# Fitting a nanobody to the helices of an AraC family regulator

How do you grip a surface that is greasy in the middle and polar around the edges? That is the problem posed by this site on a bacterial AraC family transcriptional regulator. Its helices expose leucine, valine, methionine and tyrosine side chains, and a nearby loop offers backbone groups and serine. A binder has to cover the nonpolar patch while finding partners for any polar atoms it buries.

The target sequence: MSLKISALRNLSAENTTYKQQLQEVQKLMAINYIKNYHIEIDEVAYLIGYSETSSFLRAFKKWTGQTITEFKETY

The starting design, a 126-residue nanobody: QVQLVESGGGLVQAGGSLRLSCAASGRTFRVFIVGWFRQAPGKEREIVGAIGIKGGLPYYADSVRGRVTISRDYAQNTVYLQMNSLKPEDTAVYYCAAFARPPGASDDDGGYLAYWGQGTQVTVSS

Co-folded model of the target and the binder:
């Protein structure tokens, strides 16, 4: 019952949990597009909800520990 | 705020099909990703797949790839999960989640809002 109320709170602890879930989804989608569909990086950023490619590139490095170039080399 | 209602769950025999719906209402214009998740008894919630609202190809988890399709109906603010060739191991409560950016949030601050539905049960009998 209170799950809905907890999901709507703007508390830092709950916000951290939802941030991790979104980032995992974005990471999985980005990897899928790059690895399996060879979609250009600007388009990948757009498709997963980034307005700027540079922000996506920074996020990708945070998520994977690698730049896009490094990630592609380790396939 | 956004409200999500899943529907379409039920009991189906192995090999069967179901189409789940995730109907959204409220201020949906900031939603950019809708994900489908499931949680089987005694297991952690796992992603089934996800779709970008701006377009693009859906993502599907390996465990369901080739058996599910995610689509969207912009006129009804609804995202669908079509499941085919269902197996007993697909038995779970299925949830949709909508991810939205709050007004004025930058890409770099990582701020977002997540809205979850209440879930719909899918039971696949052998």

Numbering runs sequentially along each chain and follows no antibody scheme. All structures and binding effects here come from computer prediction, and none is measured.

In the starting model, the binder's F32, I33, I47, Y59 and F99 cover the target's nonpolar patch around L22, V25, L28 and M29. The binder's CDR2 loop also reaches target Y33, Y37 and Y46, while CDR3 stretches from target Y18 to R58. Each round makes one edit to the best design so far.

## Round 1: G110S

What does a small hydroxyl side chain do in place of this CDR3 glycine?

Result: Predicted binding is essentially unchanged. Glycine only grazes the target's K19, and serine does the same, finding no hydrogen-bond partner on the target. The starting design stays.

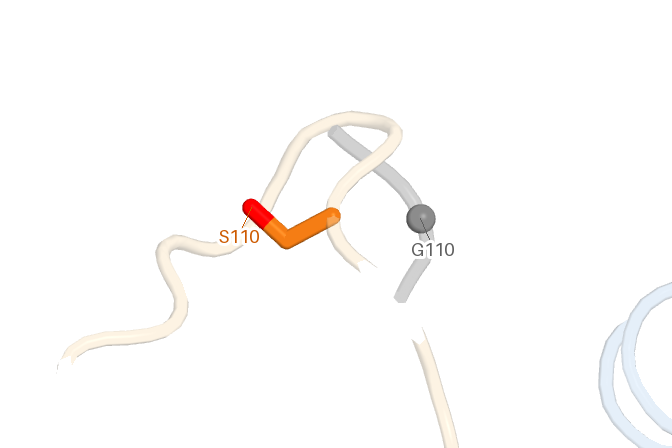
G110S, with the old binder laid onto the new pose and no target residue near enough to draw; close-ups show the old side chain in gray, the new in orange and target residues in blue. Dashes in these pictures mark polar contacts in a single prediction; the discussion ignores those that don't recur across predictions.

## Round 2: D108E

Does the length of this CDR3 acid matter?

Result: The predicted effect is neutral. Aspartate hydrogen-bonds to the target's S55 and forms a salt bridge with its R58. Glutamate, one carbon longer, keeps the salt bridge but gives up the hydrogen bond, at no evident cost. The edit is not kept.

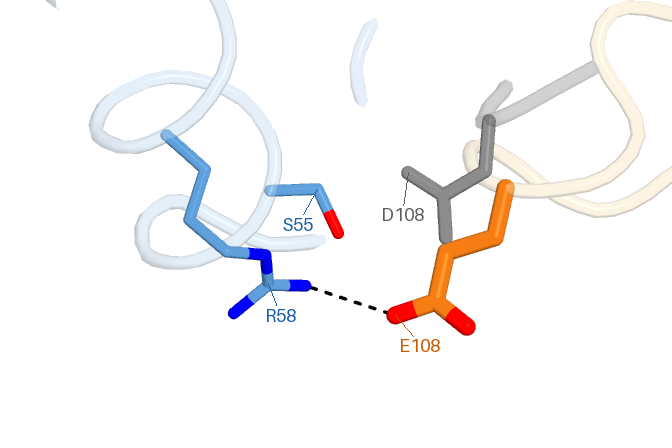
D108E beside target S55 and R58.

## Round 3: G110R

What about a long, positively charged side chain at binder position 110?

Result: Predicted affinity holds about level. Glycine's faint touch on target K19 disappears, and arginine makes no lasting contact with the target. The position seems to lie outside the working interface, and glycine stays.

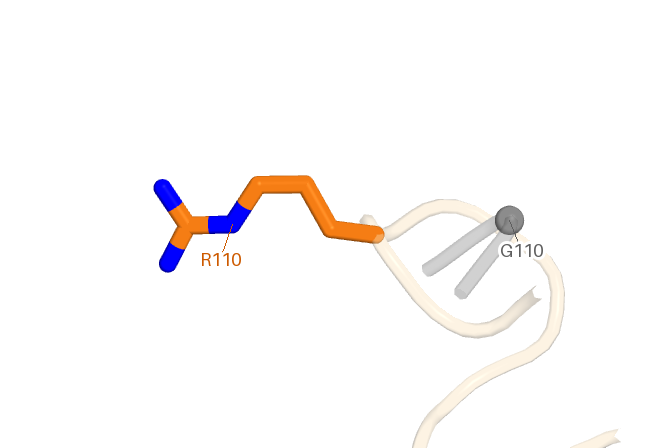
G110R, with the old binder laid onto the new pose and no target residue near enough to draw.

## Round 4: D108N

What happens when the binder's D108 keeps its shape but loses its charge?

Result: The variant performs much like the starting design in silico. The salt bridge to target R58 and the hydrogen bond to S55 go, and the pose shifts. Asparagine now hydrogen-bonds to target S51 and the backbone of S51 and E52, and rests against E52 and S55. Meanwhile, the binder's D107 loses its hold on target Y50 and S51. One residue appears to take over part of its neighbour's job, and D108 stays.

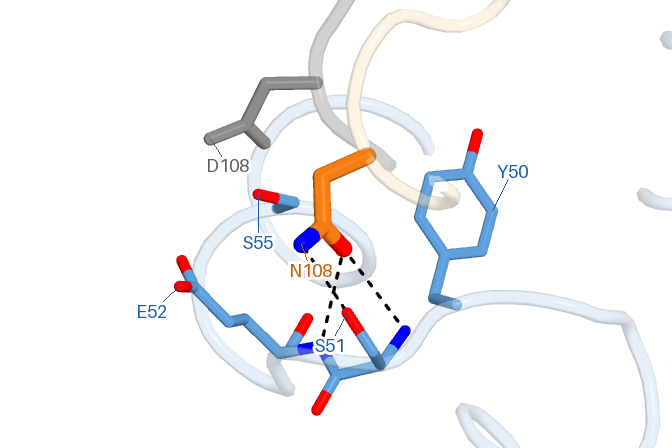
D108N near target Y50, S51, E52 and S55, with the old binder laid onto the new pose.

## Round 5: K54Y

How does an aromatic ring compare with lysine in CDR2?

Result: There is no clear change in predicted binding. Tyrosine lies against the target's Y46, as lysine does. Elsewhere, the binder's framework F37 picks up contact with target Q21, without apparent benefit. The edit is set aside.

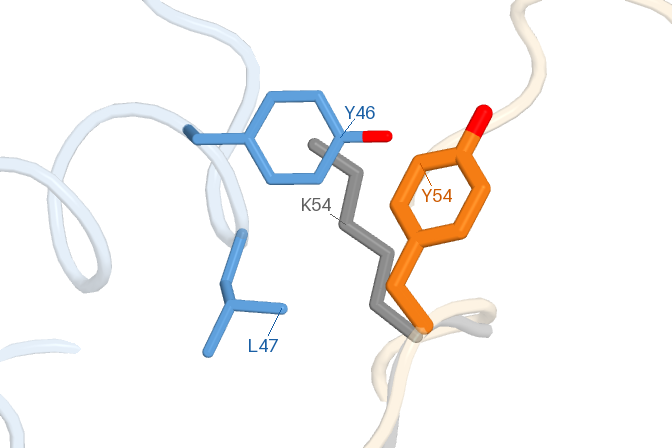
K54Y near target Y46 and L47, with the old binder laid onto the new pose.

## Round 6: D108Q

And a longer neutral amide at binder position 108?

Result: The predicted effect is negligible. Glutamine merely brushes target S55 and R58, with neither aspartate's hydrogen bond nor its salt bridge. Since glutamate, asparagine and glutamine all fare about as well as aspartate, these attractive-looking contacts probably contribute little, perhaps because water competes for them. The starting design remains the best so far.

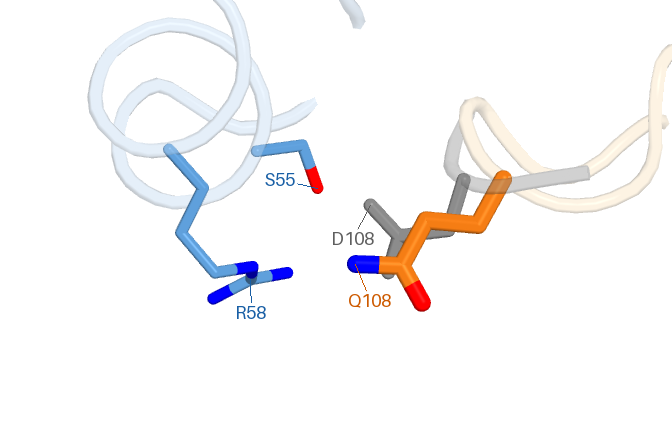
D108Q beside target S55 and R58.

## Round 7: K54R

Are lysine and arginine interchangeable at binder position 54?

Result: Predicted binding is stronger with arginine. Lysine simply leans on target Y46. Arginine keeps that contact, extends it to L47 and G49, and hydrogen-bonds to the backbone of Y46 and Y50. Here a target helix ends in a loop, and such places often leave carbonyl oxygens exposed. Arginine's flat guanidinium group can donate to several at once, which likely explains the gain. K54R is carried forward.

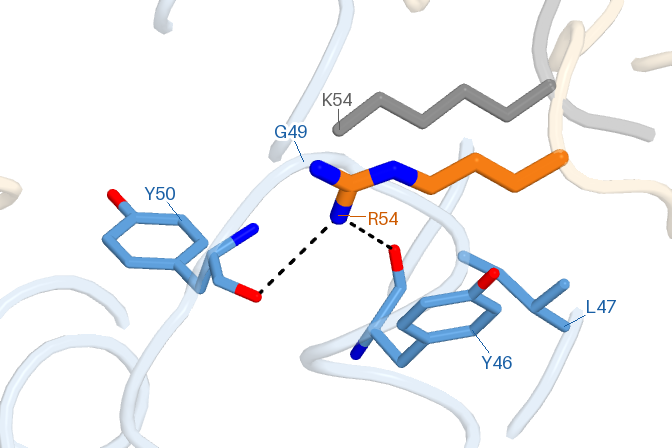
K54R with target Y46, L47, G49 and Y50.

## Round 8: Y59R

Can arginine also stand in for this CDR2 tyrosine?

Result: The predicted effect is strongly negative. Tyrosine sits against the target's L28, whereas the arginine variant cannot be placed on the target with any confidence. Its contacts therefore can't be interpreted, though a flexible, charged group is plausibly a poor substitute for a ring covering leucine. Y59 stays.

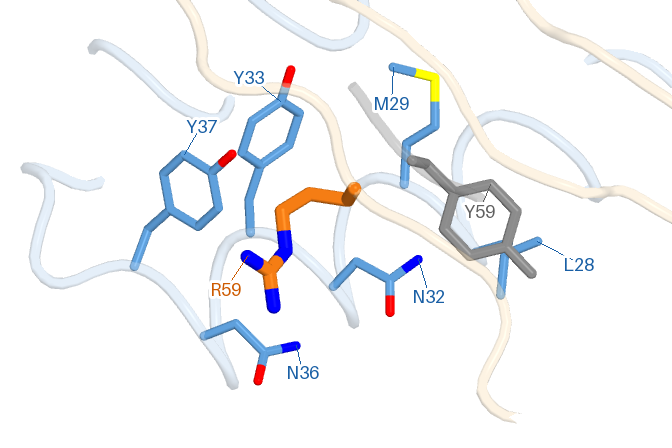
Y59R with target L28, M29, N32, Y33, N36 and Y37.

## Round 9: L57A

What comes of trimming a CDR2 leucine to a methyl group?

Result: The variant outperforms the best design so far in silico. Like leucine, alanine touches target Y37 and hydrogen-bonds through its backbone to target Y33. The contacts are the same, so they don't explain the gain, although they suggest leucine's extra bulk is unnecessary. L57A joins K54R.

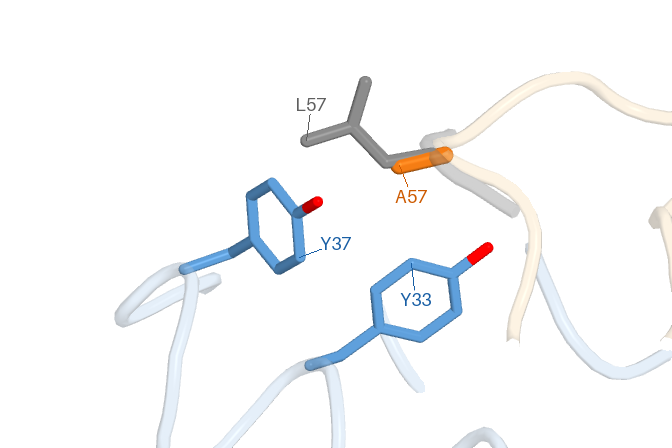
L57A beside target Y33 and Y37.

## Round 10: R54F

How does phenylalanine fare in place of the binder's new arginine?

Result: Predicted affinity is lower. The ring still meets target Y46, but the contact with G49 and the hydrogen bonds to the Y46 and Y50 backbone vanish. Lysine, tyrosine and phenylalanine all offer packing alone here, so backbone bonding seems to be what sets arginine apart. R54 is retained.

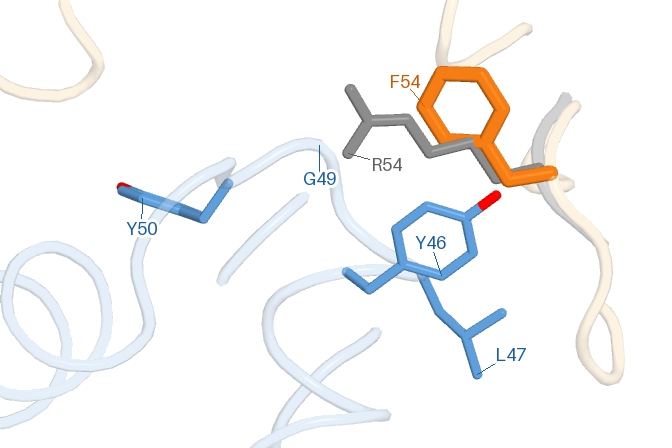
R54F with target Y46, L47, G49 and Y50.

## Round 11: I33Y

What does a larger, aromatic side chain do at this CDR1 position?

Result: Predicted binding is much weaker. Isoleucine nestles among target V25, M29 and I48. Tyrosine touches Q26, M29 and I48 and even hydrogen-bonds to the I48 backbone, but it leaves V25 and the pose shifts. The binder's F32 comes off target L22, its I47 comes off V25, and its R54 loses the bond to the Y50 backbone. The ring is probably too large to fit without displacing its neighbours, and the edit is dropped.

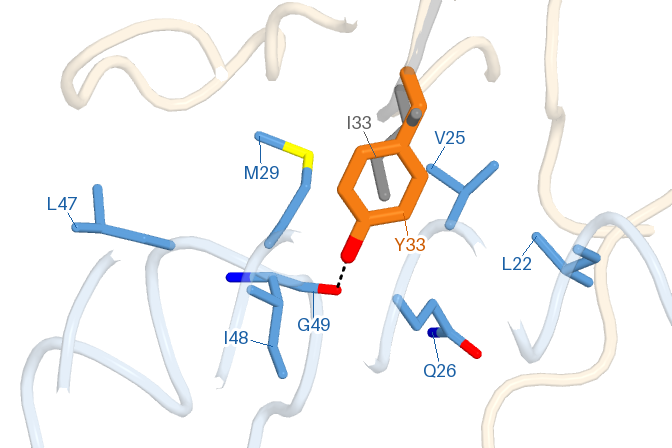
I33Y among target L22, V25, Q26, M29, L47, I48 and G49.

## Round 12: G56E

How does the design respond to an acid in place of this CDR2 glycine?

Result: It underperforms the best design so far in silico. Glycine lightly touches target Y33 and L47, while glutamate brings its negative charge close to the target's E43. The pose shifts, and the binder's A50 and A57 gain contacts around target M29, N32 and Y33, but R54 loses its backbone hydrogen bonds and its contact with G49. Charge repulsion and the loss of glycine's flexibility could both contribute. G56 stays.

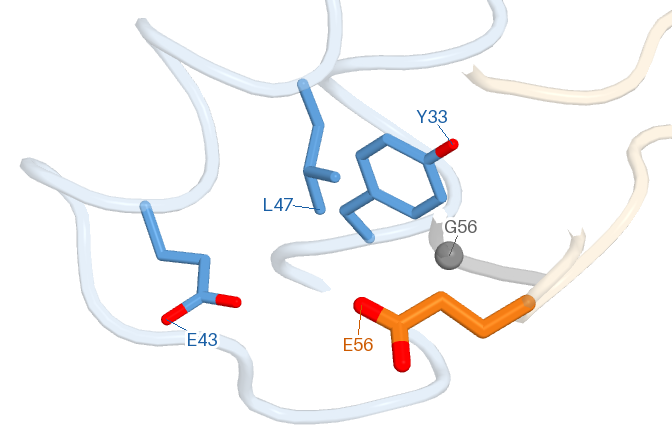
G56E near target Y33, E43 and L47.

## Round 13: G55Y

What if the adjacent binder glycine becomes tyrosine?

Result: Predicted affinity is about the same. Where glycine only skims target Y33 and L47, tyrosine packs against Y33, Y37, I39 and L47. The pose moves, adding contacts from the binder's A50, A57 and P58. However, its R54 lets go of target G49 and the Y46 backbone, and its I47 leaves target V25. Gains and losses appear to cancel, so the edit is not kept.

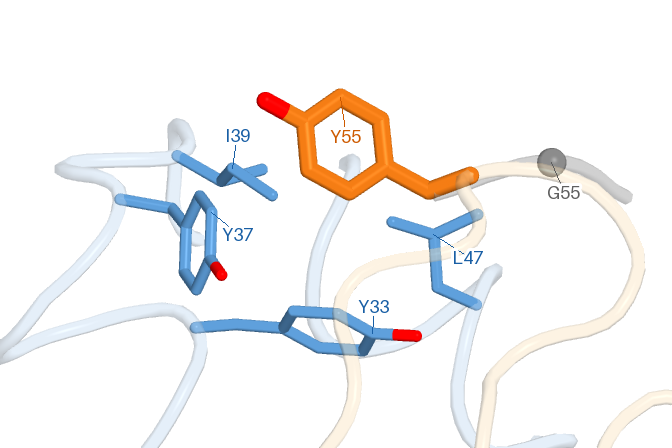
G55Y with target Y33, Y37, I39 and L47.

## Round 14: G55W

And tryptophan at the same binder position?

Result: The predicted effect is negative. Tryptophan turns glycine's light touch into real packing only at target L47. In the shifted pose, the binder's F37 reaches target Q21 and its R45 bonds to Y18. R54 still forms a hydrogen bond with target Y46, but loses G49 and its bonds to the Y46 and Y50 backbone. Both rings tried here unsettle R54, and tryptophan seems to offer less in return. G55 stays.

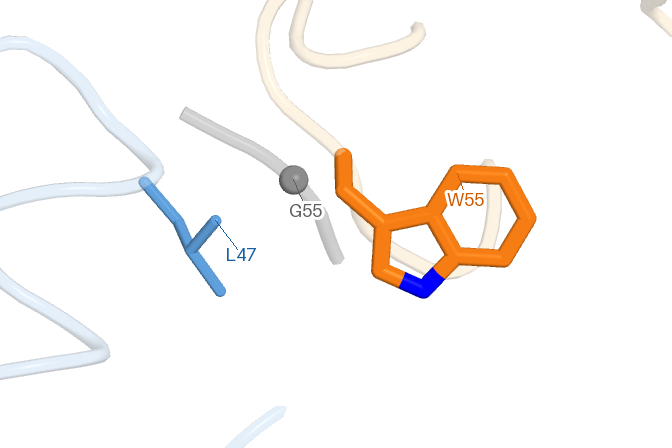
G55W beside target L47.

## Round 15: A100G

Does removing a single methyl group from CDR3 make a difference?

Result: Predicted binding is stronger. Alanine has no steady contact with the target, and glycine only just reaches its L22, so the effect is probably indirect. The pose changes: the binder's I33 gains target Q26, A50 gains M29, and the P58 backbone bonds to N32. In exchange, the binder's F32 leaves target L22, I33 leaves I48, and I47 leaves V25. Glycine may let the loop settle differently, though this trade of contacts doesn't establish why it helps. A100G is carried forward with K54R and L57A.

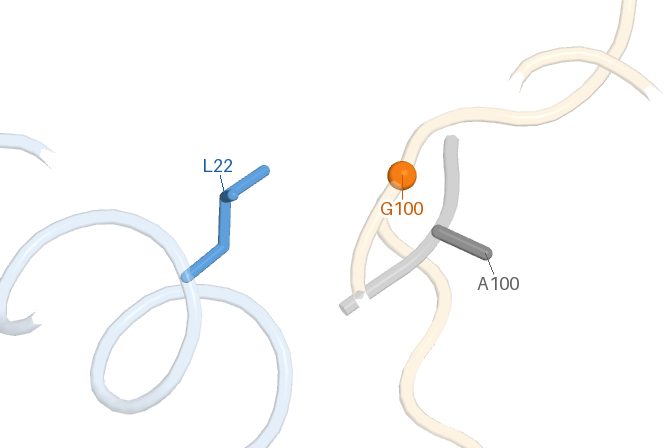
A100G near target L22.

## Round 16: P102R

What follows from swapping a rigid CDR3 proline for arginine?

Result: Predicted binding hardly moves. Neither side chain holds a steady contact with the target. The binder's A50 loses target M29, and its P58 and D108 lose their hydrogen bonds to N32 and S55, which hints that these contacts are not decisive. The edit is left out.

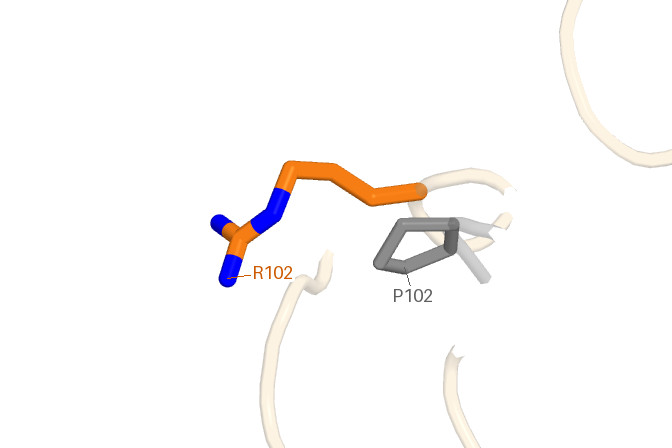
P102R, with no target residue near enough to draw.

## Round 17: A114W

How does a large ring compare with alanine near the end of CDR3?

Result: Predicted affinity is lower with tryptophan. It extends alanine's contact with target Y18 to K19, and as the pose shifts, the binder's W116 meets Y18 and its R101 bonds to the G49 backbone. But the binder's I33 loses target Q26, F99 loses V25, and P58 loses its bond to N32. Extra contact at the edge seems to come at the expense of the centre. A114 stays.

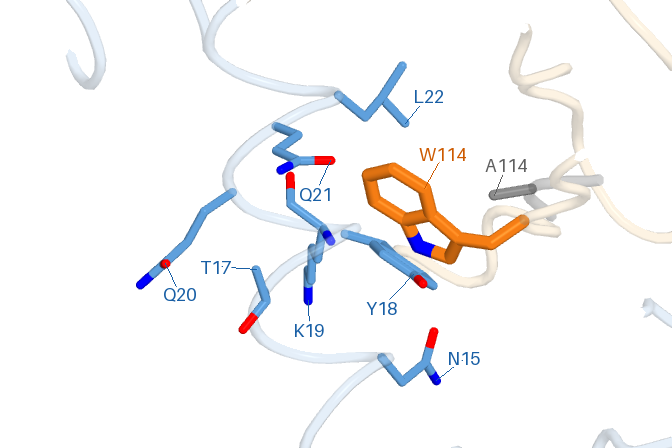
A114W with target N15, T17, Y18, K19, Q20, Q21 and L22.

## Round 18: I33T

What about a smaller, more polar branched side chain at binder position 33?

Result: The variant underperforms by a wide margin in silico. Isoleucine packs against target V25, Q26 and M29, while threonine makes only glancing contact with L22, V25, M29 and I48. The binder's W116 also loses its packing and hydrogen bond with target Q21. Taken with the tyrosine result, this suggests a spot that needs nonpolar bulk of just the right size. I33 stays.

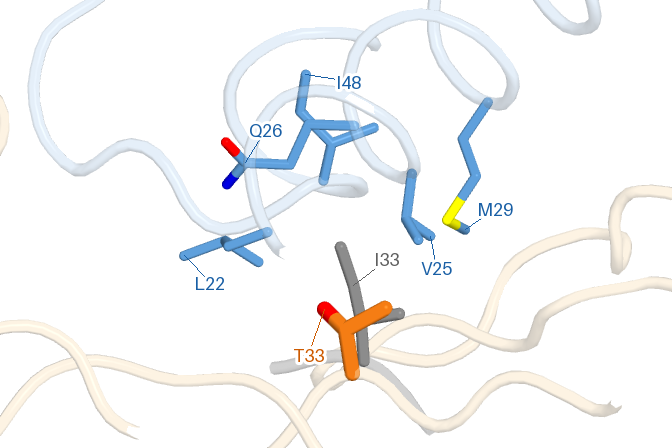
I33T among target L22, V25, Q26, M29 and I48.

## The final design: K54R + L57A + A100G

The best design overall carries these three edits. Its predicted binding is much stronger than the starting design's, and its interface is modelled with confidence.

The final sequence: QVQLVESGGGLVQAGGSLRLSCAASGRTFRVFIVGWFRQAPGKEREIVGAIGIRGGAPYYADSVRGRVTISRDYAQNTVYLQMNSLKPEDTAVYYCAAFGRPPGASDDDGGYLAYWGQGTQVTVSS

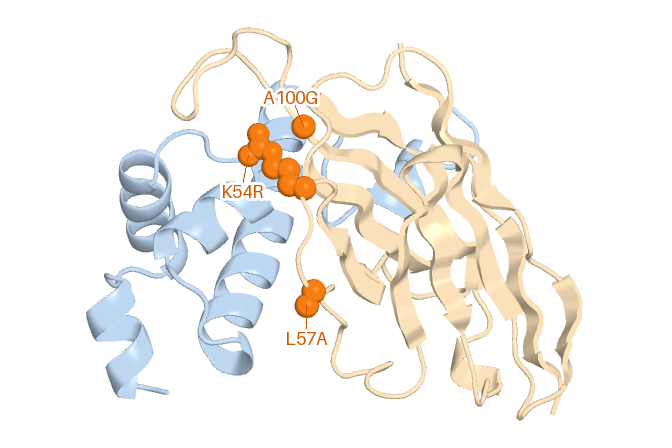
The final complex, with the target in pale blue, the binder in pale orange and the side chains that differ from the start as orange spheres.

## What this target wants from a binder

The predictions favor closely fitted cover for the target's nonpolar patch. Binder position 33 suits a medium, branched hydrophobe such as isoleucine against target V25, Q26 and M29, and position 59 suits tyrosine over L28 and N32. The binder's I47, F99 and Y112 extend that cover toward target L22 and Y18, though no edit tests them.

Where the target's helix turns into a loop, the predictions favor arginine at binder position 54, donating to the backbone around target Y46. Small residues do well elsewhere: alanine at 57, glycine at 100, and the original G55, G56 and A114. The binder's D107 bonds to the target's S51 and E52 but is never itself edited, while positions 102, 108 and 110 tolerate the substitutions tried.

The edits to avoid, by these predictions, are a large ring or a small polar residue at binder position 33, arginine at 59, an acid at 56 near target E43, and tryptophan at 55 or 114. On this surface, added contacts bring no predicted gain when they displace R54 or the central packing.